Interviewer: The target is a DUF2087 domain-containing protein from Pseudolysinimonas, with this sequence: MPVPDESVRRFLVRGEDTIDRYPRRQTDRRMLLQWIADRTFPPGEPALTESEVNGRLYRYSEDVAVLRRYLVDAGMLDRSSDGTAYRRILISVVE

The starting nanobody, numbered sequentially along its chain, is: DVQLQASGGGSVQAGGSLRLSCVASQNISSLDAAGWYRQVPGSQRERVALIAGDLPFYAGSVEGRFTISRDNAKNSIYLQMNNLKPEDSAVYYCRAKFNSFYWGQGTQVTVSS

The two are predicted to dock like this:
Amino acid sequence: MPVPDESVRRFLVRGEDTIDRYPRRQTDRRMLLQWIADRTFPPGEPALTESEVNGRLYRYSEDVAVLRRYLVDAGMLDRSSDGTAYRRILISVVE
Amino acid sequence: DVQLQASGGGSVQAGGSLRLSCVASQNISSLDAAGWYRQVPGSQRERVALIAGDLPFYAGSVEGRFTISRDNAKNSIYLQMNNLKPEDSAVYYCRAKFNSFYWGQGTQVTVSS
Repeated sequence: MPVPDESVRRFLVRGEDTIDRYPRRQTDRRMLLQWIADRTFPPGEPALTESEVNGRLYRYSEDVAVLRRYLVDAGMLDRSSDGTAYRRILISVVE
Repeated sequence: DVQLQASGGGSVQAGGSLRLSCVASQNISSLDAAGWYRQVPGSQRERVALIAGDLPFYAGSVEGRFTISRDNAKNSIYLQMNNLKPEDSAVYYCRAKFNSFYWGQGTQVTVSS
């Protein structure tokens, strides 16, 4: 089930998709980040450059570097070893 | 330091169209993102459109009616506003990100019923 818009609304600027403030609680922050990742980085896309990631993230924040770091730290984006390519990560079932 | 000159505002009747222009003093090929914001007196500025690279984004209230675009040859960012409504009346500002964010001066749009 996707994260409902209403569950993140209070963290956004009224009438926009722009983040007003990051939630202080880690569970709320992860929910906001999941909402962004699901809308922005569908699974199965070819790898994106940092510039392409930044372009998509400007919808949600003028400080795209912070948002991108949050998404990587939350395990929603994977950054290549040379730092030039990004891919969407989904939670996988360990067998 | 970058200067942004916004123009193209005016008065129109509901259902009409206007095209806003934002001319930069610096080559916009290095532009990371640009947007159009509007403000009614006593309210905060709200974003109505954003373009980042070639990706446009719109506020729900204007989606399908407004189109943001860029023309690198003319060093300009545009907002085509169609099917205007009285609630679109506001001062419109452009904002652009090069190495830093800059604001243009406002241009008034007035839509009468």

Designer: Every structure and binding outcome here is computed rather than measured.

Interviewer: The first candidate changes the binder's L to R at position 50 and F to N at position 101. Both original residues rest against target Y58, and F101 also meets target E62. Do these mutations weaken the predicted interaction?

Designer: Yes, they are predicted to weaken it greatly, so the starting design remains the incumbent. No reliable bound arrangement emerges. Putting a charged and a polar side chain in place of two hydrophobic ones may strip away a surface that suits the target's tyrosine ring.

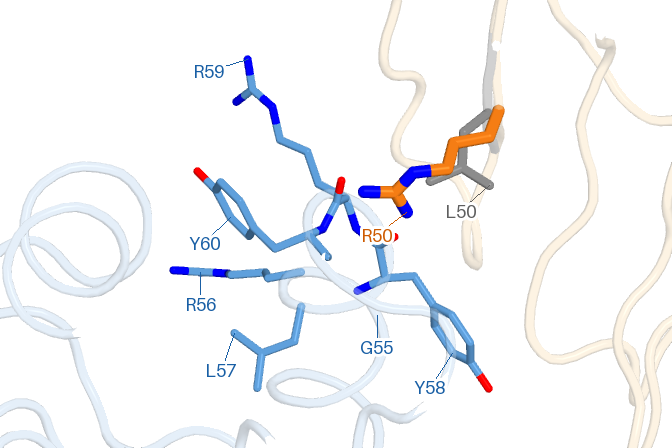
L to R at binder position 50, overlaid on the incumbent's pose near target Y58 and R59, with the old side chain gray, the new one orange and target residues blue. Only one of the repeated predictions is pictured each time, with dashes for its possible hydrogen bonds; the discussion ignores those that don't recur across predictions.

Interviewer: Would you expect L to I at position 50, with R to K at position 95, to help the binder engage? Its L50 touches target Y58, while R95 in CDR3 forms a salt bridge with target E62.

Designer: No, I expect them to hinder engagement severely. The binder cannot be placed with confidence, although both mutations look conservative. Isoleucine branches closer to the backbone, and lysine keeps the charge without arginine's broad hydrogen-bonding group, so exact shape may matter at either site.

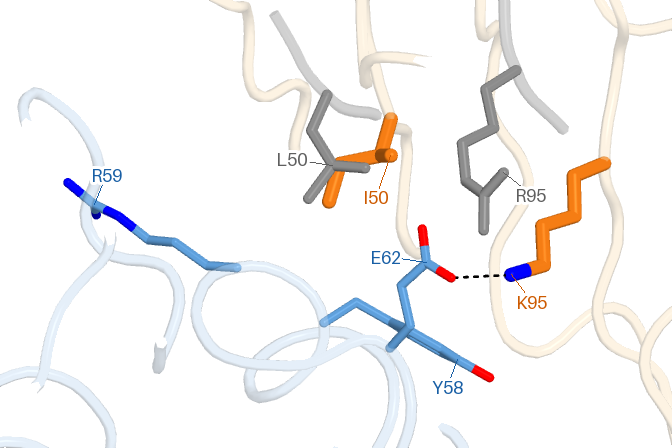
L to I at position 50 and R to K at position 95, with target Y58, R59 and E62.

Interviewer: In CDR2, A52 lies against target G55 and Y58, and L55 against target R56. Tell me what A to Y at position 52 and L to E at position 55 do to affinity.

Designer: They lower predicted affinity sharply, leaving no dependable pose. Tyrosine may be too large where alanine sits close to the target helix. Glutamate could in principle pair with the arginine, but it gives up leucine's nonpolar surface.

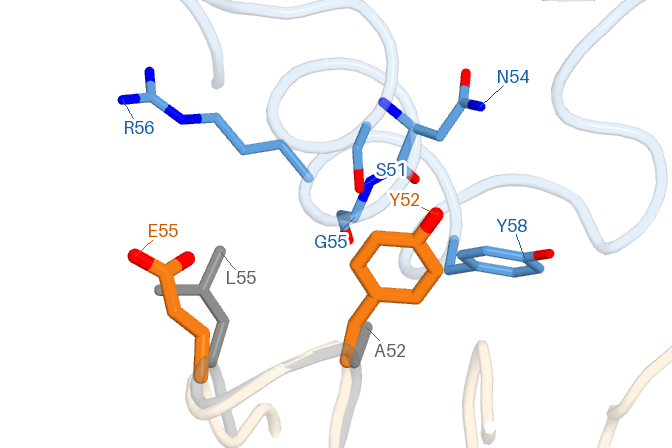
A to Y at position 52 and L to E at position 55, overlaid on the incumbent's pose beside target G55, R56 and Y58.

Interviewer: Briefly: L to W at position 55, R to Y at position 95, and binding? The leucine contacts target R56, and the arginine pairs with target E62.

Designer: They impair predicted binding badly, and the binder's placement becomes uncertain. Tyrosine cannot supply the positive half of a salt bridge, while tryptophan may crowd the space that leucine fills. Either could be responsible.

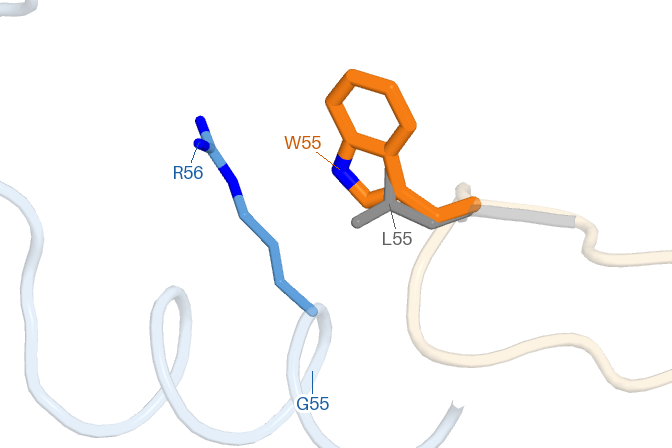
L to W at position 55, superimposed on the incumbent's pose near target G55 and R56.

Interviewer: Binder A33, in CDR1, touches target Y58, and binder F101 touches target Y58 and E62. Could A to L at position 33 and F to D at position 101 weaken the interaction?

Designer: Yes, the modelled interaction is far weaker, with no trustworthy complex to inspect. Aspartate would bring a negative charge toward the target's glutamate, which suggests repulsion. Leucine might also reach too far for the space beside the tyrosine.

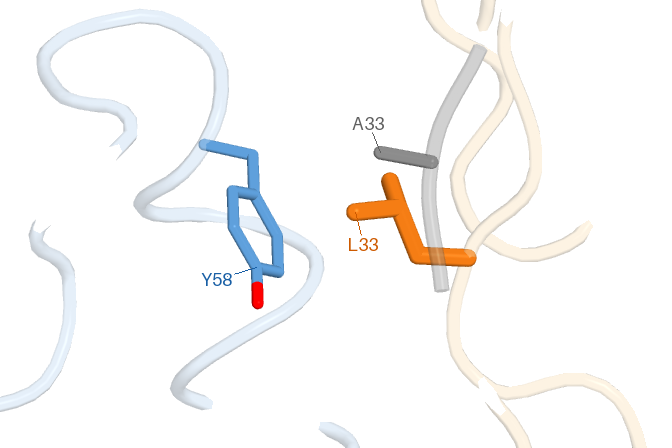
A to L at position 33, beside target Y58.

Interviewer: Take those same two neighbours of target Y58. Estimate whether A to G at position 33, with F to Y at position 101, improves, impairs or maintains binding.

Designer: The prediction is a large impairment. The candidate has no settled pose, so contacts cannot explain it. Glycine removes a methyl group and loosens the backbone, while tyrosine adds a hydroxyl that needs room and a partner. Even such small differences may matter here.

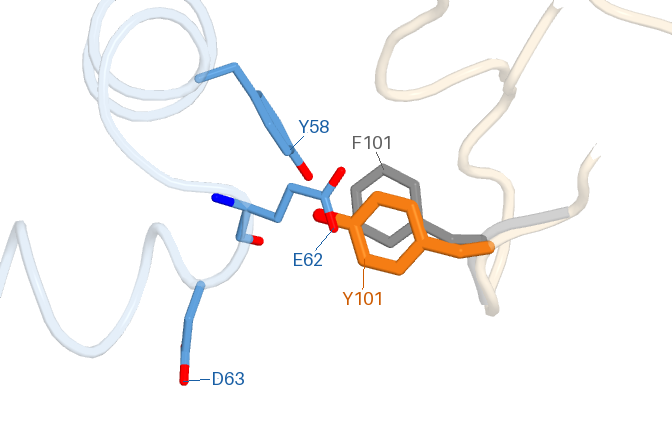
F to Y at position 101, overlaid on the incumbent's pose with target Y58, E62 and D63.

Interviewer: Binder A59 only grazes target G15, whereas binder R95 has its salt bridge to target E62. Does A to G at position 59, with R to L at position 95, weaken the interaction?

Designer: Yes, the computed interaction weakens greatly, and no convincing arrangement appears. Losing the charge pair seems the simpler explanation, since the alanine makes so little contact, but extra flexibility from glycine cannot be excluded.

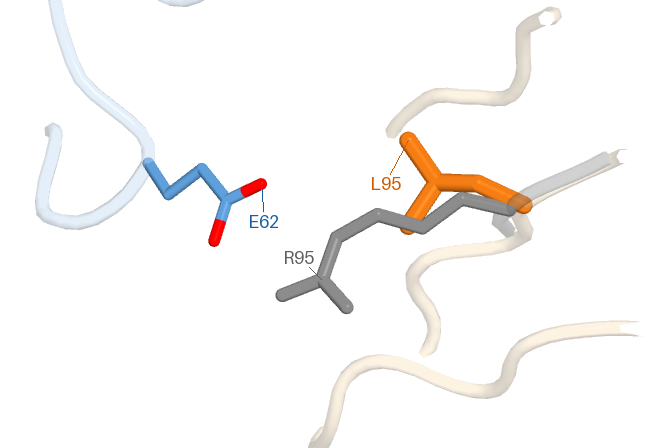
R to L at position 95, placed on the incumbent's pose beside target E62.

Interviewer: Would you expect R to Y at position 95 and F to V at position 101 to help? Both CDR3 residues contact target E62, and the phenylalanine also reaches target Y58.

Designer: No, engagement is expected to suffer heavily. Where the binder would sit is unclear. The target's glutamate probably loses two partners at once, a complementary charge and a broad ring that valine is too short to replace.

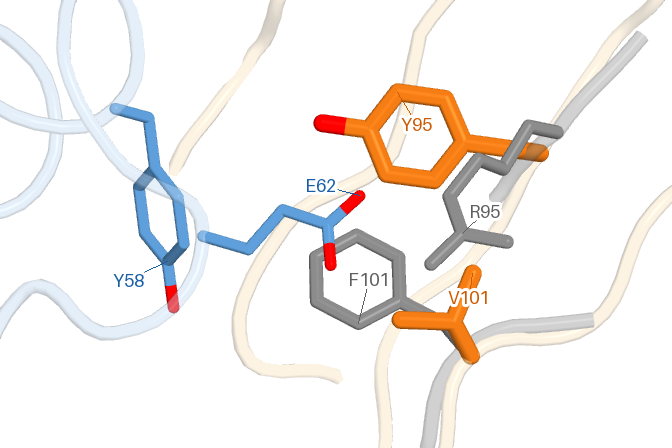
F to V at position 101 and R to Y at position 95, with target Y58 and E62.

Interviewer: Binder F57, in CDR2, leans on target R59, and binder F101 on target Y58 and E62. Tell me what F to Y at position 57 and F to Q at position 101 do to affinity.

Designer: Together they lower predicted affinity steeply, without a credible bound position. Tyrosine preserves a ring that can lie against arginine, whereas glutamine trades a ring for a flexible polar chain. I suspect the latter, though this pair cannot separate them.

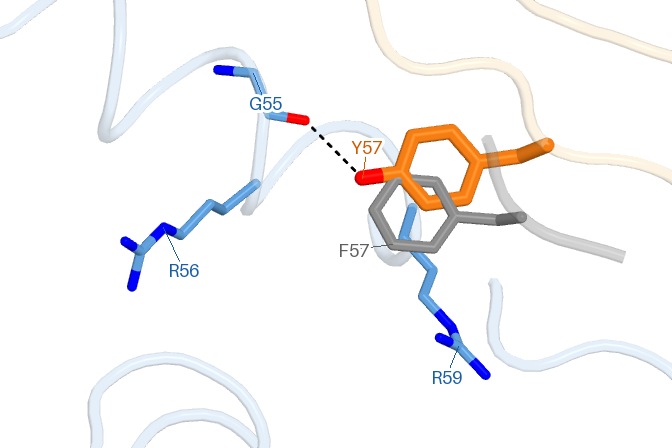
F to Y at position 57, near target G55, R56 and R59.

Interviewer: Briefly: D to T at position 32, L to N at position 55, and binding? The CDR1 aspartate sits against target Y58, and the leucine against target R56.

Designer: They impair modelled binding severely, so the starting design is still the incumbent. The new contacts cannot be assigned reliably. Asparagine may cover the arginine's hydrocarbon stem less well than leucine, and short, branched threonine may fit poorly beside the tyrosine.

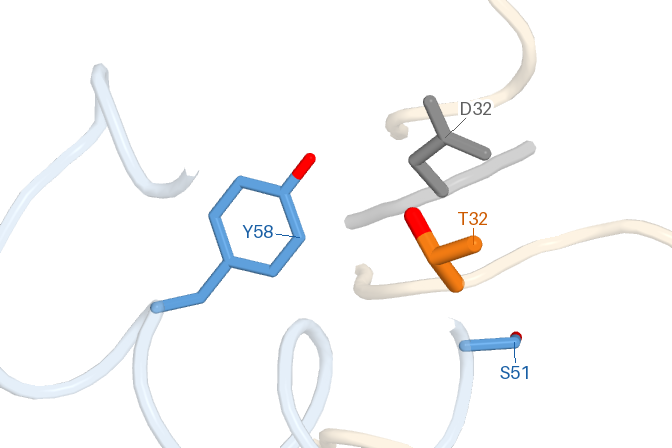
D to T at position 32, with target S51 and Y58.

Interviewer: Could D to E at position 32 and F to Y at position 57 weaken the interaction? The old residues touch target Y58 and R59, respectively.

Designer: Unlikely; they are predicted to strengthen it, and this candidate becomes the incumbent. Binder E32 still rests on target Y58 and now hydrogen-bonds to it, while binder Y57 keeps the contact with target R59. Glutamate's extra methylene plausibly provides the reach for that bond, but the gain belongs to the pair, and both carry forward.

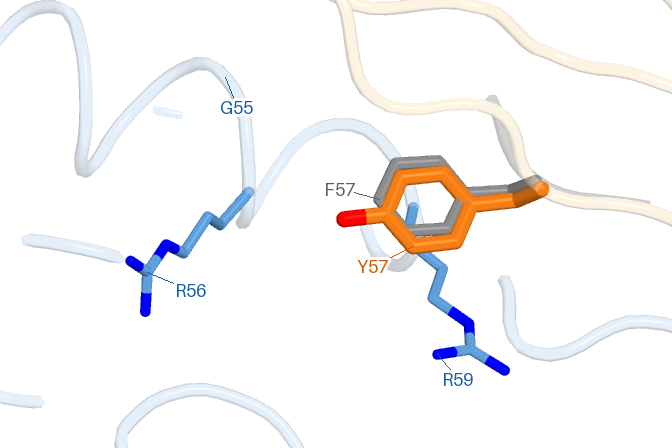
F to Y at position 57, alongside target G55, R56 and R59.

Interviewer: On that incumbent, estimate whether L to P at position 55, with R to L at position 95, improves, impairs or maintains binding. The existing leucine meets target R56, and the arginine bridges to target E62.

Designer: It likely impairs binding, by a wide predicted margin. No well-defined complex results. Leucine cannot maintain the salt bridge, and proline restricts the backbone in a way that could reshape CDR2.

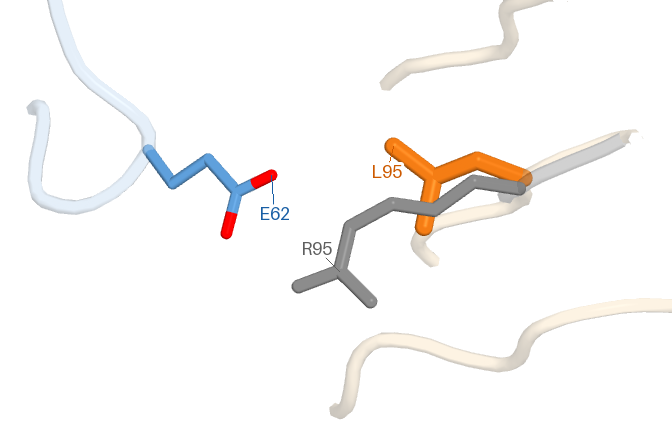
R to L at position 95, superimposed on the incumbent's pose near target E62.

Interviewer: Binder Y57 lies on target R59, and binder F101 on target Y58 and E62. Do Y to W at position 57 and F to E at position 101 weaken the interaction?

Designer: Yes, the predicted interaction is much weaker. Binder W57 retains target R59 and hydrogen-bonds to target D17, while binder E32 gains contact with target S51 and a hydrogen bond to target N54. However, binder E101 sits close to the like charge of target E62, and the binder's framework R47 loses its backbone hydrogen bond to target E16. Those costs appear to outweigh the additions.

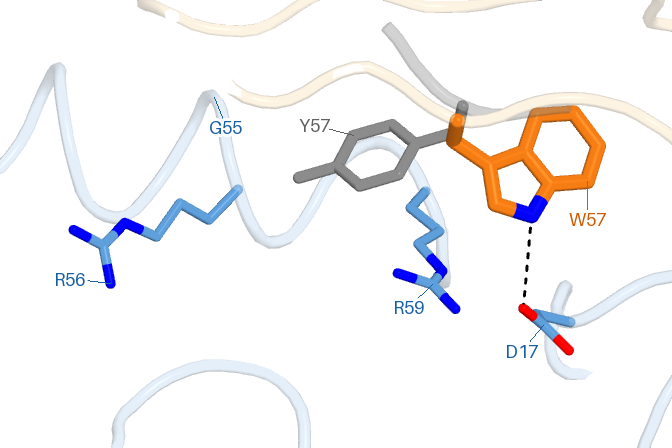
Y to W at position 57, with target D17, G55, R56 and R59.

Interviewer: Would you expect A to V at position 33 and P to T at position 56 to help? The alanine touches target Y58, and the CDR2 proline has no consistent target contact.

Designer: Yes, they are predicted to help, and both join the incumbent. Binder V33 stays against target Y58, although binder F101 loses its contact with that ring. Binder T56 has no steady partner either. Valine may fill the space more snugly, or replacing proline may let CDR2 settle differently; neither effect is isolated.

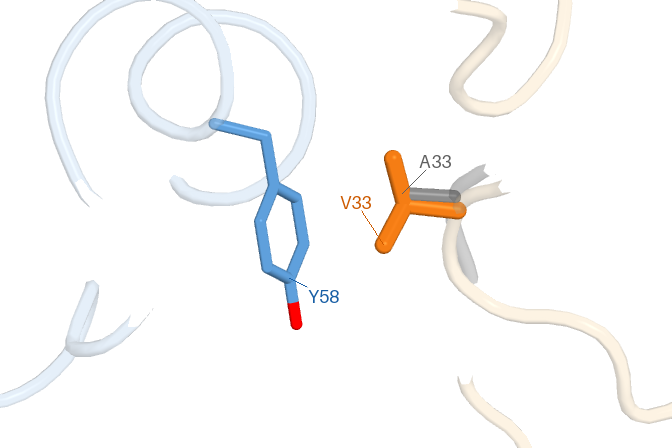
A to V at position 33, next to target Y58.

Interviewer: Tell me what L to E at position 50 and R to Q at position 95 do to affinity. In the updated incumbent, these residues provide packing against target Y58 and the salt bridge to target E62.

Designer: They lower computed affinity drastically, and the binding geometry is unresolved. Glutamate would put charge at a hydrophobic contact, probably at a cost in lost hydration. Glutamine can hydrogen-bond but cannot replace arginine's charge.

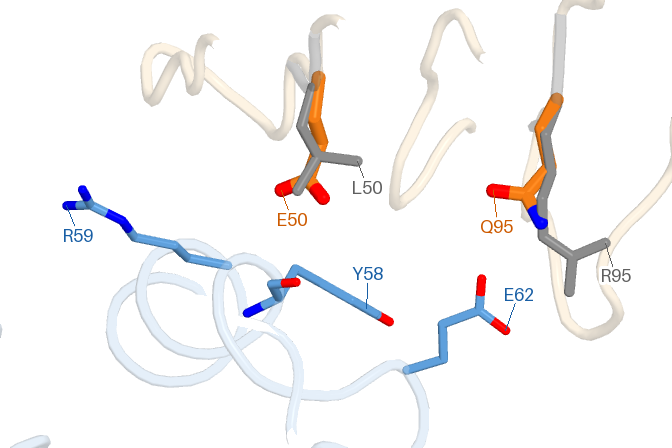
L to E at position 50 and R to Q at position 95, overlaid on the incumbent's pose with target Y58, R59 and E62.

Interviewer: Briefly: Y to H at position 57, R to W at position 95, and binding? The tyrosine rests on target R59, and the arginine pairs with target E62.

Designer: They impair predicted binding greatly. Binder H57 still meets target R59, but binder W95 makes no lasting target contact. The missing salt bridge is the likeliest cause, though histidine's smaller ring may contribute.

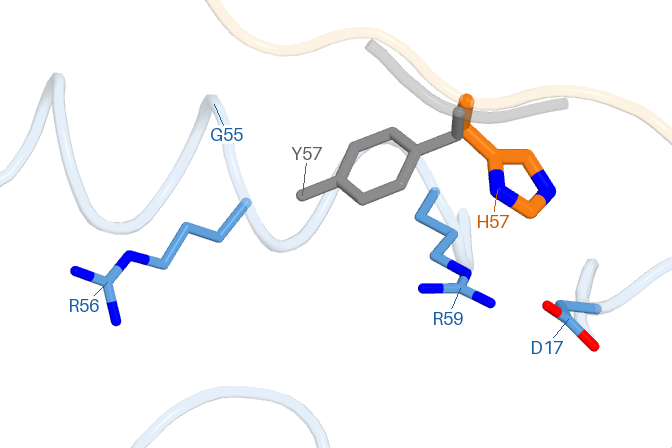
Y to H at position 57, near target D17, G55, R56 and R59.

Interviewer: Could L to A at position 55 and N to D at position 99 weaken the interaction? The leucine touches target R56, while the CDR3 asparagine has no regular target partner.

Designer: Yes, they are predicted to weaken it, clearly though less drastically, and the incumbent stays. Neither new residue holds a target contact. Alanine is probably too short to reach the arginine, and an indirect effect of the added negative charge remains possible.

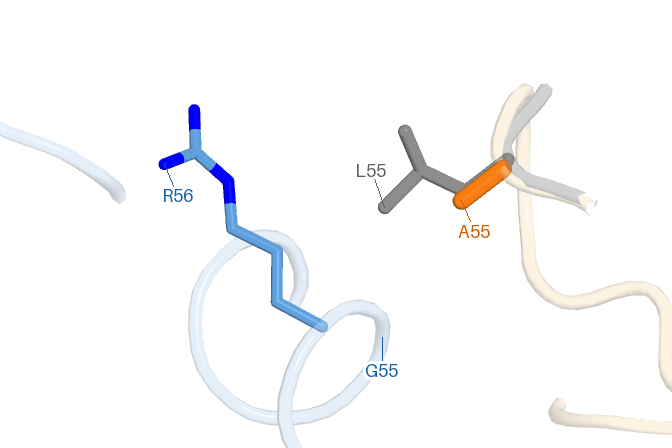
L to A at position 55, with target G55 and R56.

Interviewer: Which design comes out best overall?

Designer: The one carrying D to E at position 32, A to V at position 33, P to T at position 56 and F to Y at position 57: DVQLQASGGGSVQAGGSLRLSCVASQNISSLEVAGWYRQVPGSQRERVALIAGDLTYYAGSVEGRFTISRDNAKNSIYLQMNNLKPEDSAVYYCRAKFNSFYWGQGTQVTVSS

Its predicted binding is far better than the starting design's, with moderate confidence in the modelled interface.

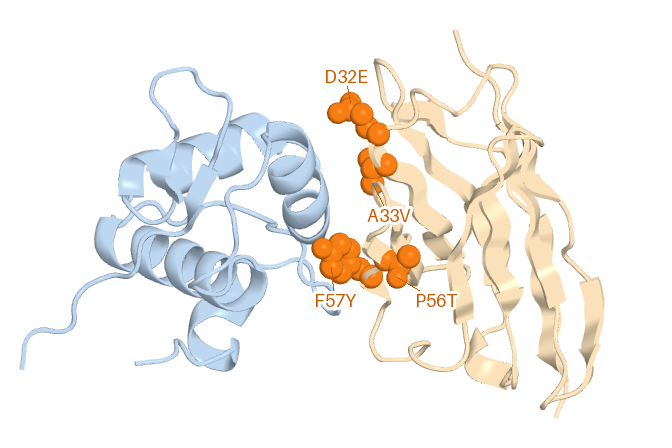
The whole final complex, with the target pale blue, the binder pale orange and side chains that differ from the start as orange spheres.

Interviewer: What does this target want from a binder?

Designer: The predictions favor surrounding Y58 on the target's helix with hydrophobic side chains, binder V33 and L50, and with long polar ones that hydrogen-bond to it, binder E32 and K97. Nearby, they favor small A52 against target G55, nonpolar L55 against target R56 and aromatic Y57 against target R59.

At the target's loops, binder R47 hydrogen-bonds to target E16 and T18 while also gripping target R59. Target E62 is best served by the binder's R95 salt bridge and the adjacent F101 ring.

The predictions argue against placing an acid near target E62, crowding binder position 52, or making binder positions 50 and 55 polar. Every candidate that replaces binder L50, L55, R95 or F101 fares worse, even with similar chemistry. Because the mutations come in pairs, each individual preference is an inference, but the favored pattern is to preserve those residues and make modest changes in reach and shape around them.